Interviewer: The target is the globin domain of the extracellular globin from Ascaris suum.

Target sequence: CMRSLQHIDIGHSETAKQNGIDLYKHMFENYPSMREAFKDRENYTAEDVQKDPFFVKQGQRILLACHLLCASYDDEETFHMYVHELMERHERLGVQLPDQHWTDFWKLFEEFLEKKSHLCEHTKHAWAVIGKEFAYEATRHGK

Starting nanobody, numbered sequentially along the chain: EVQLVESGGGVVQPGGSLRLSCAASGFTISKYVLYWYRQAAGIERELIASIYINGLTEYVDSVKGRFTISRDNSENTMYLQMNSLRAEDTGLYYCTALRIRKSGGLSLRVTEYWGQGTLVTVSS

The two are predicted to dock like this:
């Protein structure tokens, strides 16, 4: 049984840039513990996120990562390698995040997608599956 | 063509055990998340156990510690070991297989297969 899915554009269009900014606005409004990863921006409001060009670039990067995660999901080995590469990147940047952060990110992401477009229950379930497998791999990194 | 076929259901006394099997044909289960659902008479189907591609398992609280889901990709089959069975475990047990692929942008294509069900009756 095949189901129609919603999608969010990425790239260099103004809509795509705003999609990335909106993800971070949602994070900063609703997930205050995650702000700690953003040195010198820990107390930003959603308005501060909107105005700071840093979040245009960060938004593009995080949405691209989400695209690559879902594109690789159908190949377990590739998905696994990419998740661990993302964790290694955070380590190289000196960013250490609690295990709960990786679980919470996917809750945040599903909420973001719902705001951008209505998600049917099948689509919500699919993202929850990807998120659970991501968090499981991420929390096992280095162990 | 594509099938999921459950087997192993039957009548068992409370406290007994059963092992359900779900054999797939027409596709390989290795890229699928696999689930067991159950449906008691007059009630909606309930997800009771999940096994993910990476080996993660999850259970509904009512079966945690009593039921074990497992998969054997080489036999193209998954299993549900049910121990310490109770009367409330009575129902039709269905296996499902779910595959997720990217279709464009952040859009997902979901493929889902269902078995026909195997009846488990726990009675004293």
């Amino acid at each position: 049984c095949m189901r129609s899915l919603q999608h969010i554009d990425i790239g260099h269009s103004e809509t795509a840039k705003q999609n990335g900014i909106d993800l971070y606005k949602h994070m900063f409004e609703n997930y205050p513990s995650m702000r700690e990863a953003f040195k010198d921006r820990e107390n930003y409001t959603a308005e501060d996120v909107q105005k700071d060009p840093f979040f245009v670039k960060q938004g593009q990067r995080i949405l691209l990562a989400c695209h690559l995660l879902c594109a690789s999901y159908d190949d377990e080995e590739t998905f696994h390698m990419y998740v661990h590469e993302l964790m290694e990147r955070h380590e190289r940047l000196g960013v250490q995040l609690p295990d709960q952060h990786w679980t919470d990110f996917w809750k945040l992401f599903e909420e973001f997608l719902e705001k951008k477009s209505h998600l049917c229950e099948h689509t919500k379930h699919a993202w929850a599956v990807i998120g659970k497998e991501f968090a499981y791999e991420a929390t096992r990194h280095g162990k | 063509e594509v099938q999921l076929v459950e087997s192993g259901g039957g009548v068992v006394q409370p406290g007994g055990s059963l092992r359900l099997s779900c054999a797939a044909s027409g596709f390989t289960i290795s890229k699928y998340v696999l689930y067991w659902y159950r449906q008691a008479a007059g009630i909606e189907r309930e997800l009771i156990a999940s096994i993910y591609i990476n080996g993660l398992t999850e259970y509904v609280d009512s079966v945690k510690g009593r039921f074990t889901i497992s998969r054997d990709n080489s036999e193209n089959t998954m299993y549900l070991q049910m121990n310490s069975l109770r009367a409330e475990d009575t129902g039709l047990y269905y296996c499902t297989a779910l595959r997720i692929r990217k279709s464009g942008g952040l859009s997902l294509r979901v493929t889902e297969y269902w078995g026909q069900g195997t009846l488990v009756t726990v009675s004293s």

Designer: Every structure and binding outcome here comes from prediction rather than measurement.

Interviewer: The first trial makes K102Y, S107G and R109I in the binder's CDR3 loop. Is binding preserved, improved, or reduced?

Designer: Improved, in the prediction. Y102 keeps the lysine's contacts with target H67, C70 and A71 and adds a hydrogen bond to H67. G107 gives up serine's contact with target L5 and its bond to Q6, while I109 only grazes target M2, where arginine rested. Nearby, binder G105 and V110 gain backbone hydrogen bonds to target I8 and M2, respectively. The loop may fit better, but no single mutation can take the credit. All three carry forward as the running best.

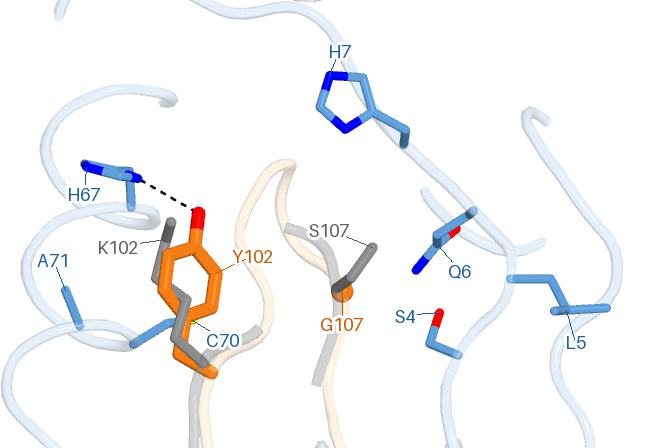
K102Y and S107G near target S4 to H7, H67, C70 and A71, with old side chains gray, new ones orange and target residues blue. The close-ups each come from a single predicted structure, whose polar contacts are dashed; only those that persist from model to model count as bonds in the text.

Interviewer: Rate Y35R in CDR1, together with R101Y and Y102L in CDR3, as positive, negative, or null for affinity.

Designer: Strongly negative, as computed. R35 still hydrogen-bonds to target H125, and position 101 stays at the fringe of target D74. L102 occupies the tyrosine's patch but cannot make its bond to target H67, and binder K31 loses its bonds to target D74. These polar losses may contribute, though the blame cannot be divided among the mutations.

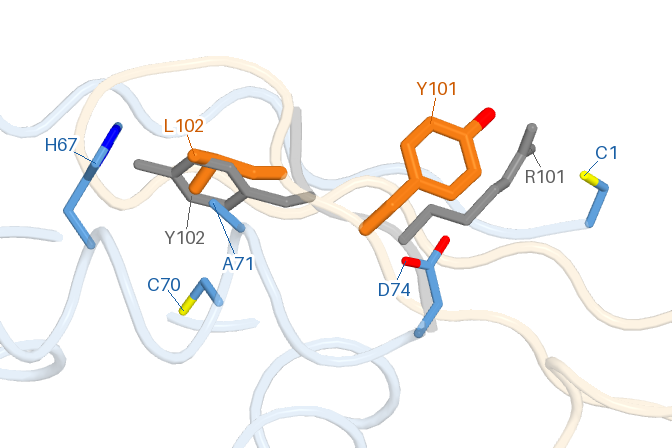
Y102L and R101Y with target C1, H67, C70, A71 and D74.

Interviewer: How would you describe the impact of Y102N alone?

Designer: Slightly negative, the prediction suggests. Asparagine still meets target C70 and A71 but loses both the packing and the hydrogen bond with H67. Binder G105 also loses its backbone bond to target I8. Tyrosine's longer reach probably suits this helical patch better.

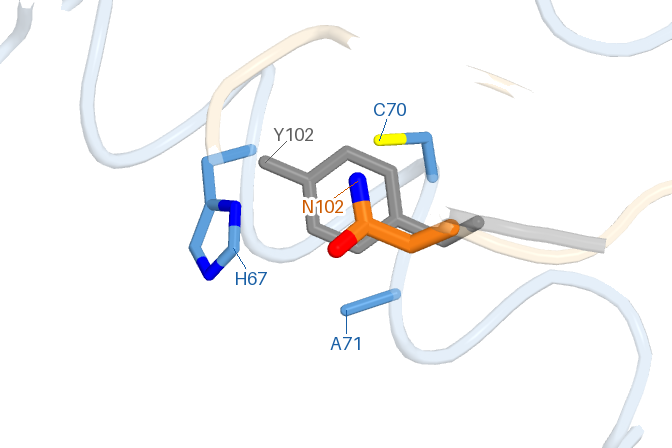
Y102N beside target H67, C70 and A71.

Interviewer: With Y52K in CDR2, is binding tightened or loosened?

Designer: Loosened greatly, by the look of the model. Tyrosine lies across target V129, K132 and E133 and hydrogen-bonds to K132. Lysine retains V129 and E133 but loses K132. It replaces a broad ring with a flexible chain and brings positive charge near a target lysine, either of which could be costly.

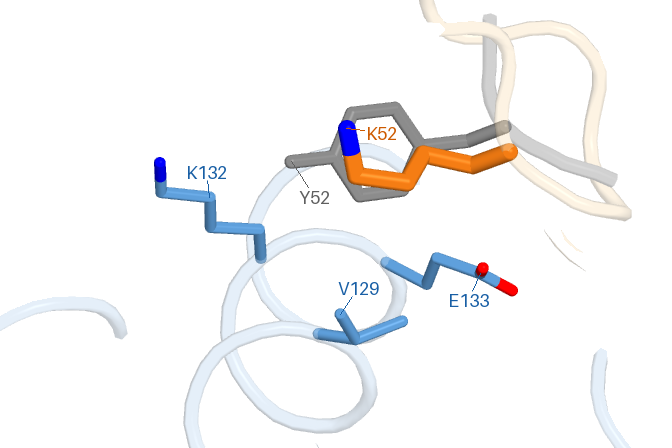
Y52K with target V129, K132 and E133.

Interviewer: Is the variant with Y35H, Y52E and V110A a poorer binder than the running best?

Designer: Yes, it is predicted to be far poorer. In the running best, Y35 bonds to target H125, Y52 covers target V129, K132 and E133, and V110 pairs its backbone with target M2. The variant cannot be placed reliably on the target, so its contacts are unknown. Losing the ring at 52 is a plausible cause given Y52K, but this trial does not isolate it.

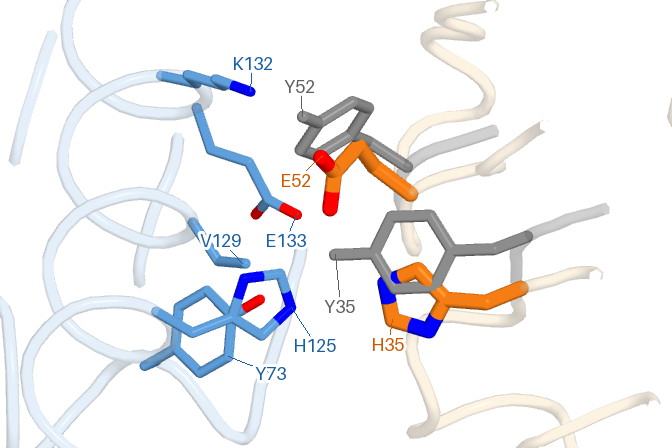
Y52E and Y35H with target Y73, H125, V129, K132 and E133.

Interviewer: Is binding preserved, improved, or reduced following G105P in CDR3?

Designer: Reduced, according to the model. Proline keeps glycine's backbone bond to target I8 and adds contact with H7 and I10, but binder Y102 loses its hydrogen bond to target H67. Proline restricts the backbone, so it may shift the loop in a way that outweighs the added contact.

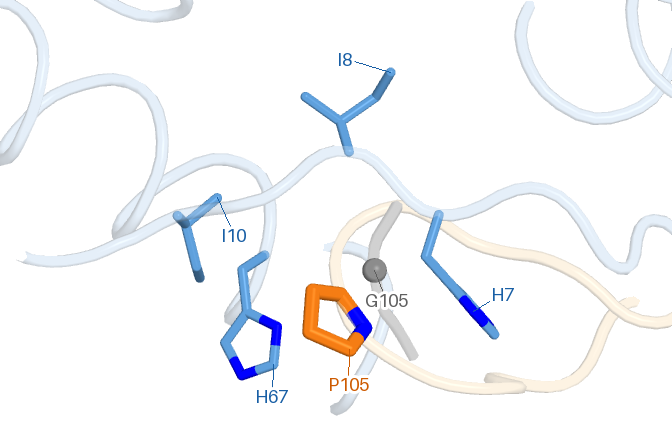
G105P among target H7, I8, I10 and H67.

Interviewer: Would you rate L56R in CDR2 as positive, negative, or null?

Designer: Null, most likely, for predicted affinity. Arginine rests against target Y136 as leucine does, perhaps because its carbon chain supplies a similar surface. The running best keeps leucine.

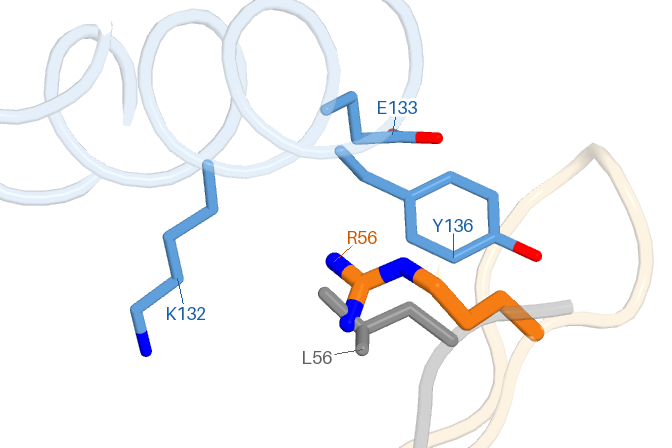
L56R near target K132, E133 and Y136.

Interviewer: What is the impact of combining K31Q and V33Y in CDR1 with G105Y in CDR3?

Designer: It is computed to be slightly negative. Q31 loses lysine's salt bridge and hydrogen bond to target D74. Y33 reaches target H125 and V129, where valine made little contact, and bonds to H125 while binder Y35 stops doing so. Y105 keeps the backbone bond to target I8 and adds packing against H7 and I8. Gains and losses may nearly cancel, but their separate effects are unknown.

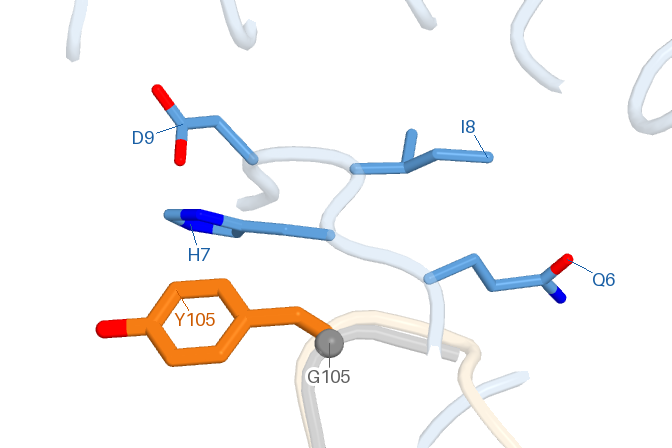
G105Y alongside target Q6, H7, I8 and D9.

Interviewer: Does V110I in CDR3 tighten or loosen binding?

Designer: It tightens it slightly, going by the prediction. Isoleucine preserves the backbone bond to target M2 and now nestles against target H122 and A126. Its extra carbon probably fills a little space beside that helix while keeping valine's branched shape. V110I joins the running best.

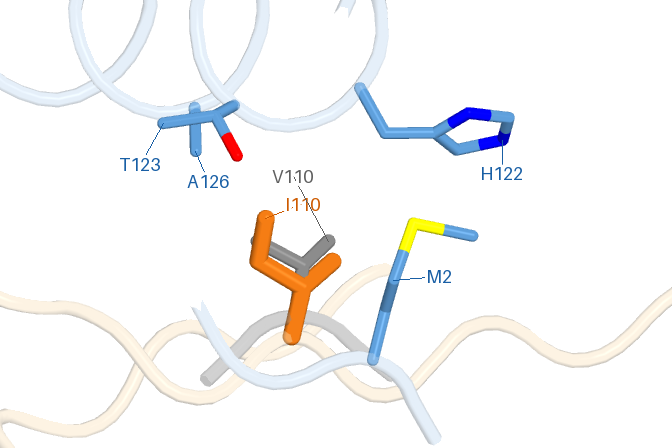
V110I with target M2, H122, T123 and A126.

Interviewer: Is the I100L variant, also in CDR3, a poorer binder than that new running best?

Designer: Yes, it is expected to be poorer. Both side chains touch target Y73, A126, V129 and I130, and binder I110 trades target H122 for M2. The contacts do not clearly explain the drop. Isoleucine branches closer to the backbone, which may fit this hydrophobic patch better.

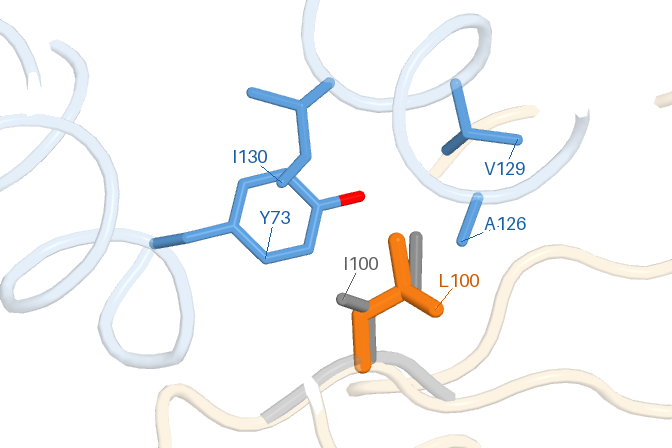
I100L against target Y73, A126, V129 and I130.

Interviewer: Following L56I, L106G and I109E together, is binding preserved, improved, or reduced?

Designer: Sharply reduced, as modelled. I56 still contacts target Y136, and E109 still contacts target R3. L106, however, sits among target I8, I10, C66, F109 and L113, and glycine abandons that hydrophobic cluster. This is the likeliest cause, though it is not isolated, and binder I53 and N54 lose contacts too.

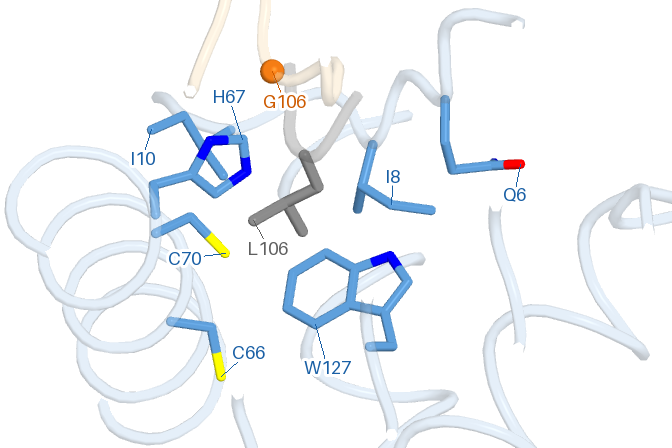
L106G with target Q6, I8, I10, C66, H67, C70 and W127.

Interviewer: Rate I110W as positive, negative, or null for affinity.

Designer: Very negative, in the prediction. Tryptophan keeps target H122 and A126 and reaches R3 and H125, with its backbone bonding to R3 instead of M2. Meanwhile binder I100 loses target I130, and binder Y102 loses target H67. The large ring seems to gain its own contacts by displacing other parts of CDR3.

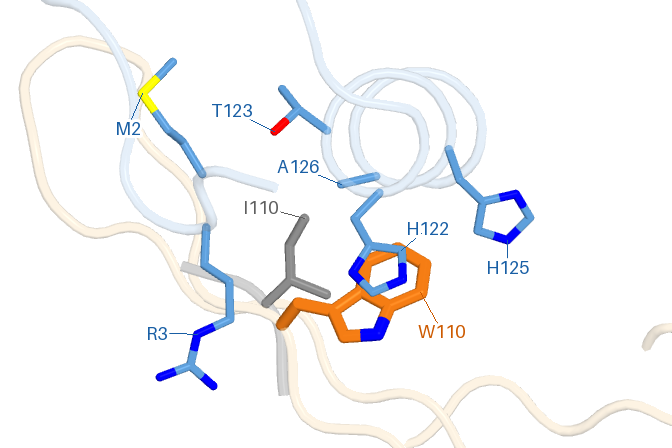
I110W near target M2, R3, H122, H125 and A126.

Interviewer: How would you describe the impact of I110H?

Designer: Negative for computed binding. Histidine keeps target H122 and hydrogen-bonds to H125, but loses A126 and the backbone bond to M2. Binder I100 again loses target I130. Taken with valine and tryptophan, this suggests that a medium-sized aliphatic side chain fits here better than a ring.

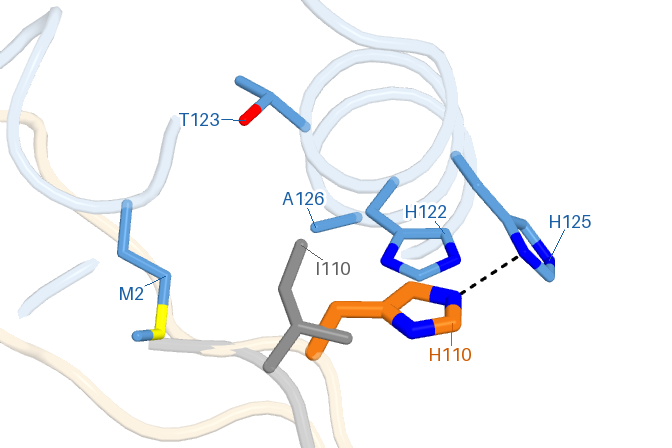
I110H near target M2, H122, T123, H125 and A126.

Interviewer: With R99N in CDR3, is binding tightened or loosened?

Designer: Seemingly neither, in the model. Asparagine gives up arginine's salt bridge to target D74, but binder K31 forms one with that same aspartate, which may compensate. The running best keeps R99.

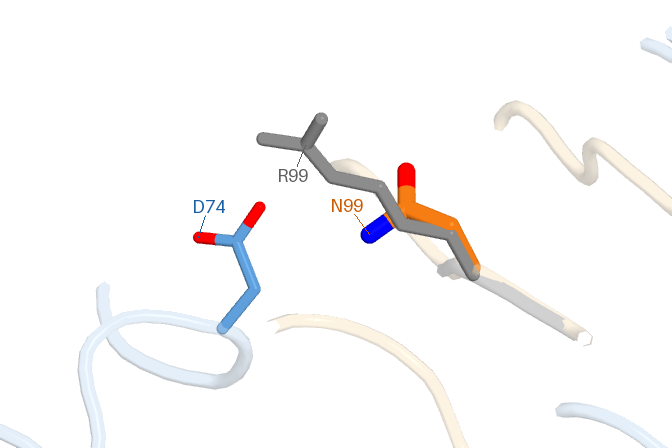
R99N beside target D74.

Interviewer: Does L108H in CDR3 make a poorer binder than the running best?

Designer: Yes, a much poorer one by prediction. Leucine lies against target A126, W127 and I130, with a backbone bond to S4. Histidine keeps those side-chain neighbours and adds target C70, but loses the bond. Binder I100 and Y102 also lose target I130 and H67, respectively. A polar ring is probably costly to bury in this greasy site and may unsettle the loop.

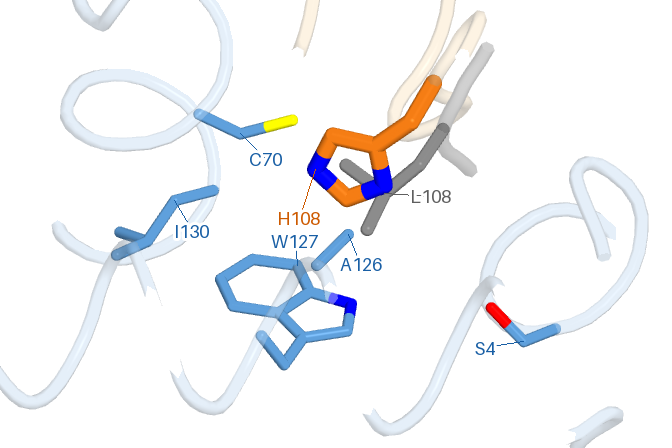
L108H among target S4, C70, A126, W127 and I130.

Interviewer: Is binding preserved, improved, or reduced following I53K in CDR2?

Designer: Improved, as computed. Lysine keeps isoleucine's contacts with target Y73 and E76 and its backbone's bond to E133. It adds a salt bridge to E76, a hydrogen bond to the backbone of Y73 and packing against E133. A long chain with a positive tip seems well matched to this acidic patch. I53K enters the running best.

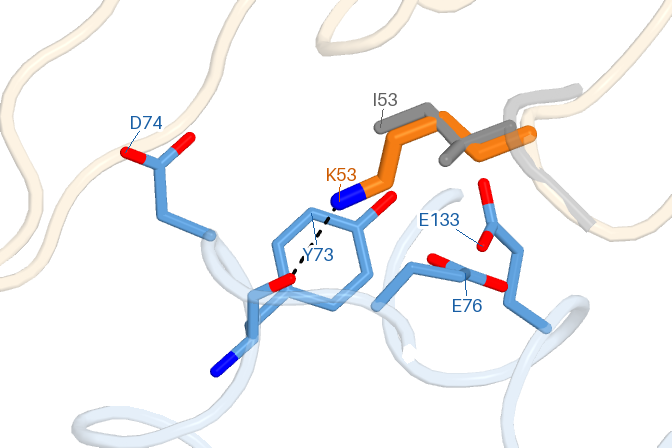
I53K with target Y73, D74, E76 and E133.

Interviewer: Is R99K positive, negative, or null for affinity?

Designer: Null, most likely, on the predicted result. Lysine preserves arginine's salt bridge to target D74. Binder K31 loses its bonds to D74 and binder K53 loses its bridge to target E76, yet little changes overall, a caution against leaning on any one modelled salt bridge. R99 stays.

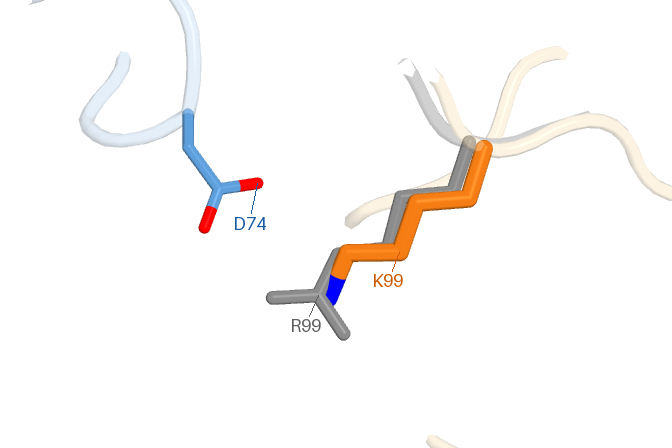
R99K beside target D74.

Interviewer: Which design is best overall?

Designer: The one carrying I53K, K102Y, S107G, R109I and V110I. It is predicted to bind far better than the start, and its interface is modelled with confidence.

Final sequence: EVQLVESGGGVVQPGGSLRLSCAASGFTISKYVLYWYRQAAGIERELIASIYKNGLTEYVDSVKGRFTISRDNSENTMYLQMNSLRAEDTGLYYCTALRIRYSGGLGLIITEYWGQGTLVTVSS

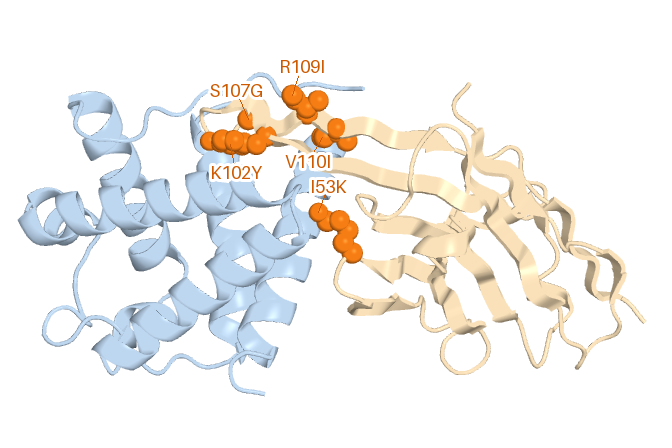
The whole final complex, with the target pale blue, the binder pale orange and side chains that differ from the start as orange spheres.

Interviewer: What does this target want from a binder?

Designer: The predictions favor a CDR3 with closely fitted aliphatic side chains: I100 against target Y73, A126, V129 and I130, L106 in the cluster around target I8, C66 and F109, L108 beside target W127, and I110 by target H122 and A126. Binder positions 105, 108 and 110 also make backbone hydrogen bonds along the target's N-terminal loop.

Around that core, they favor tyrosines that both pack and hydrogen-bond, binder Y52 with target K132 and binder Y102 with target H67, along with lysine at binder 53 facing target E76 and E133. Binder positions 56 and 99 tolerate the single mutations tried.

They argue against a charged replacement for binder Y52, proline at 105, histidine at 108, rings at 110 and, less certainly, removing the side chain at 106. Even leucine for isoleucine at 100 is disfavored, so shape appears to matter along with hydrophobicity. Added contact at one position is worth judging by what the rest of the loop loses.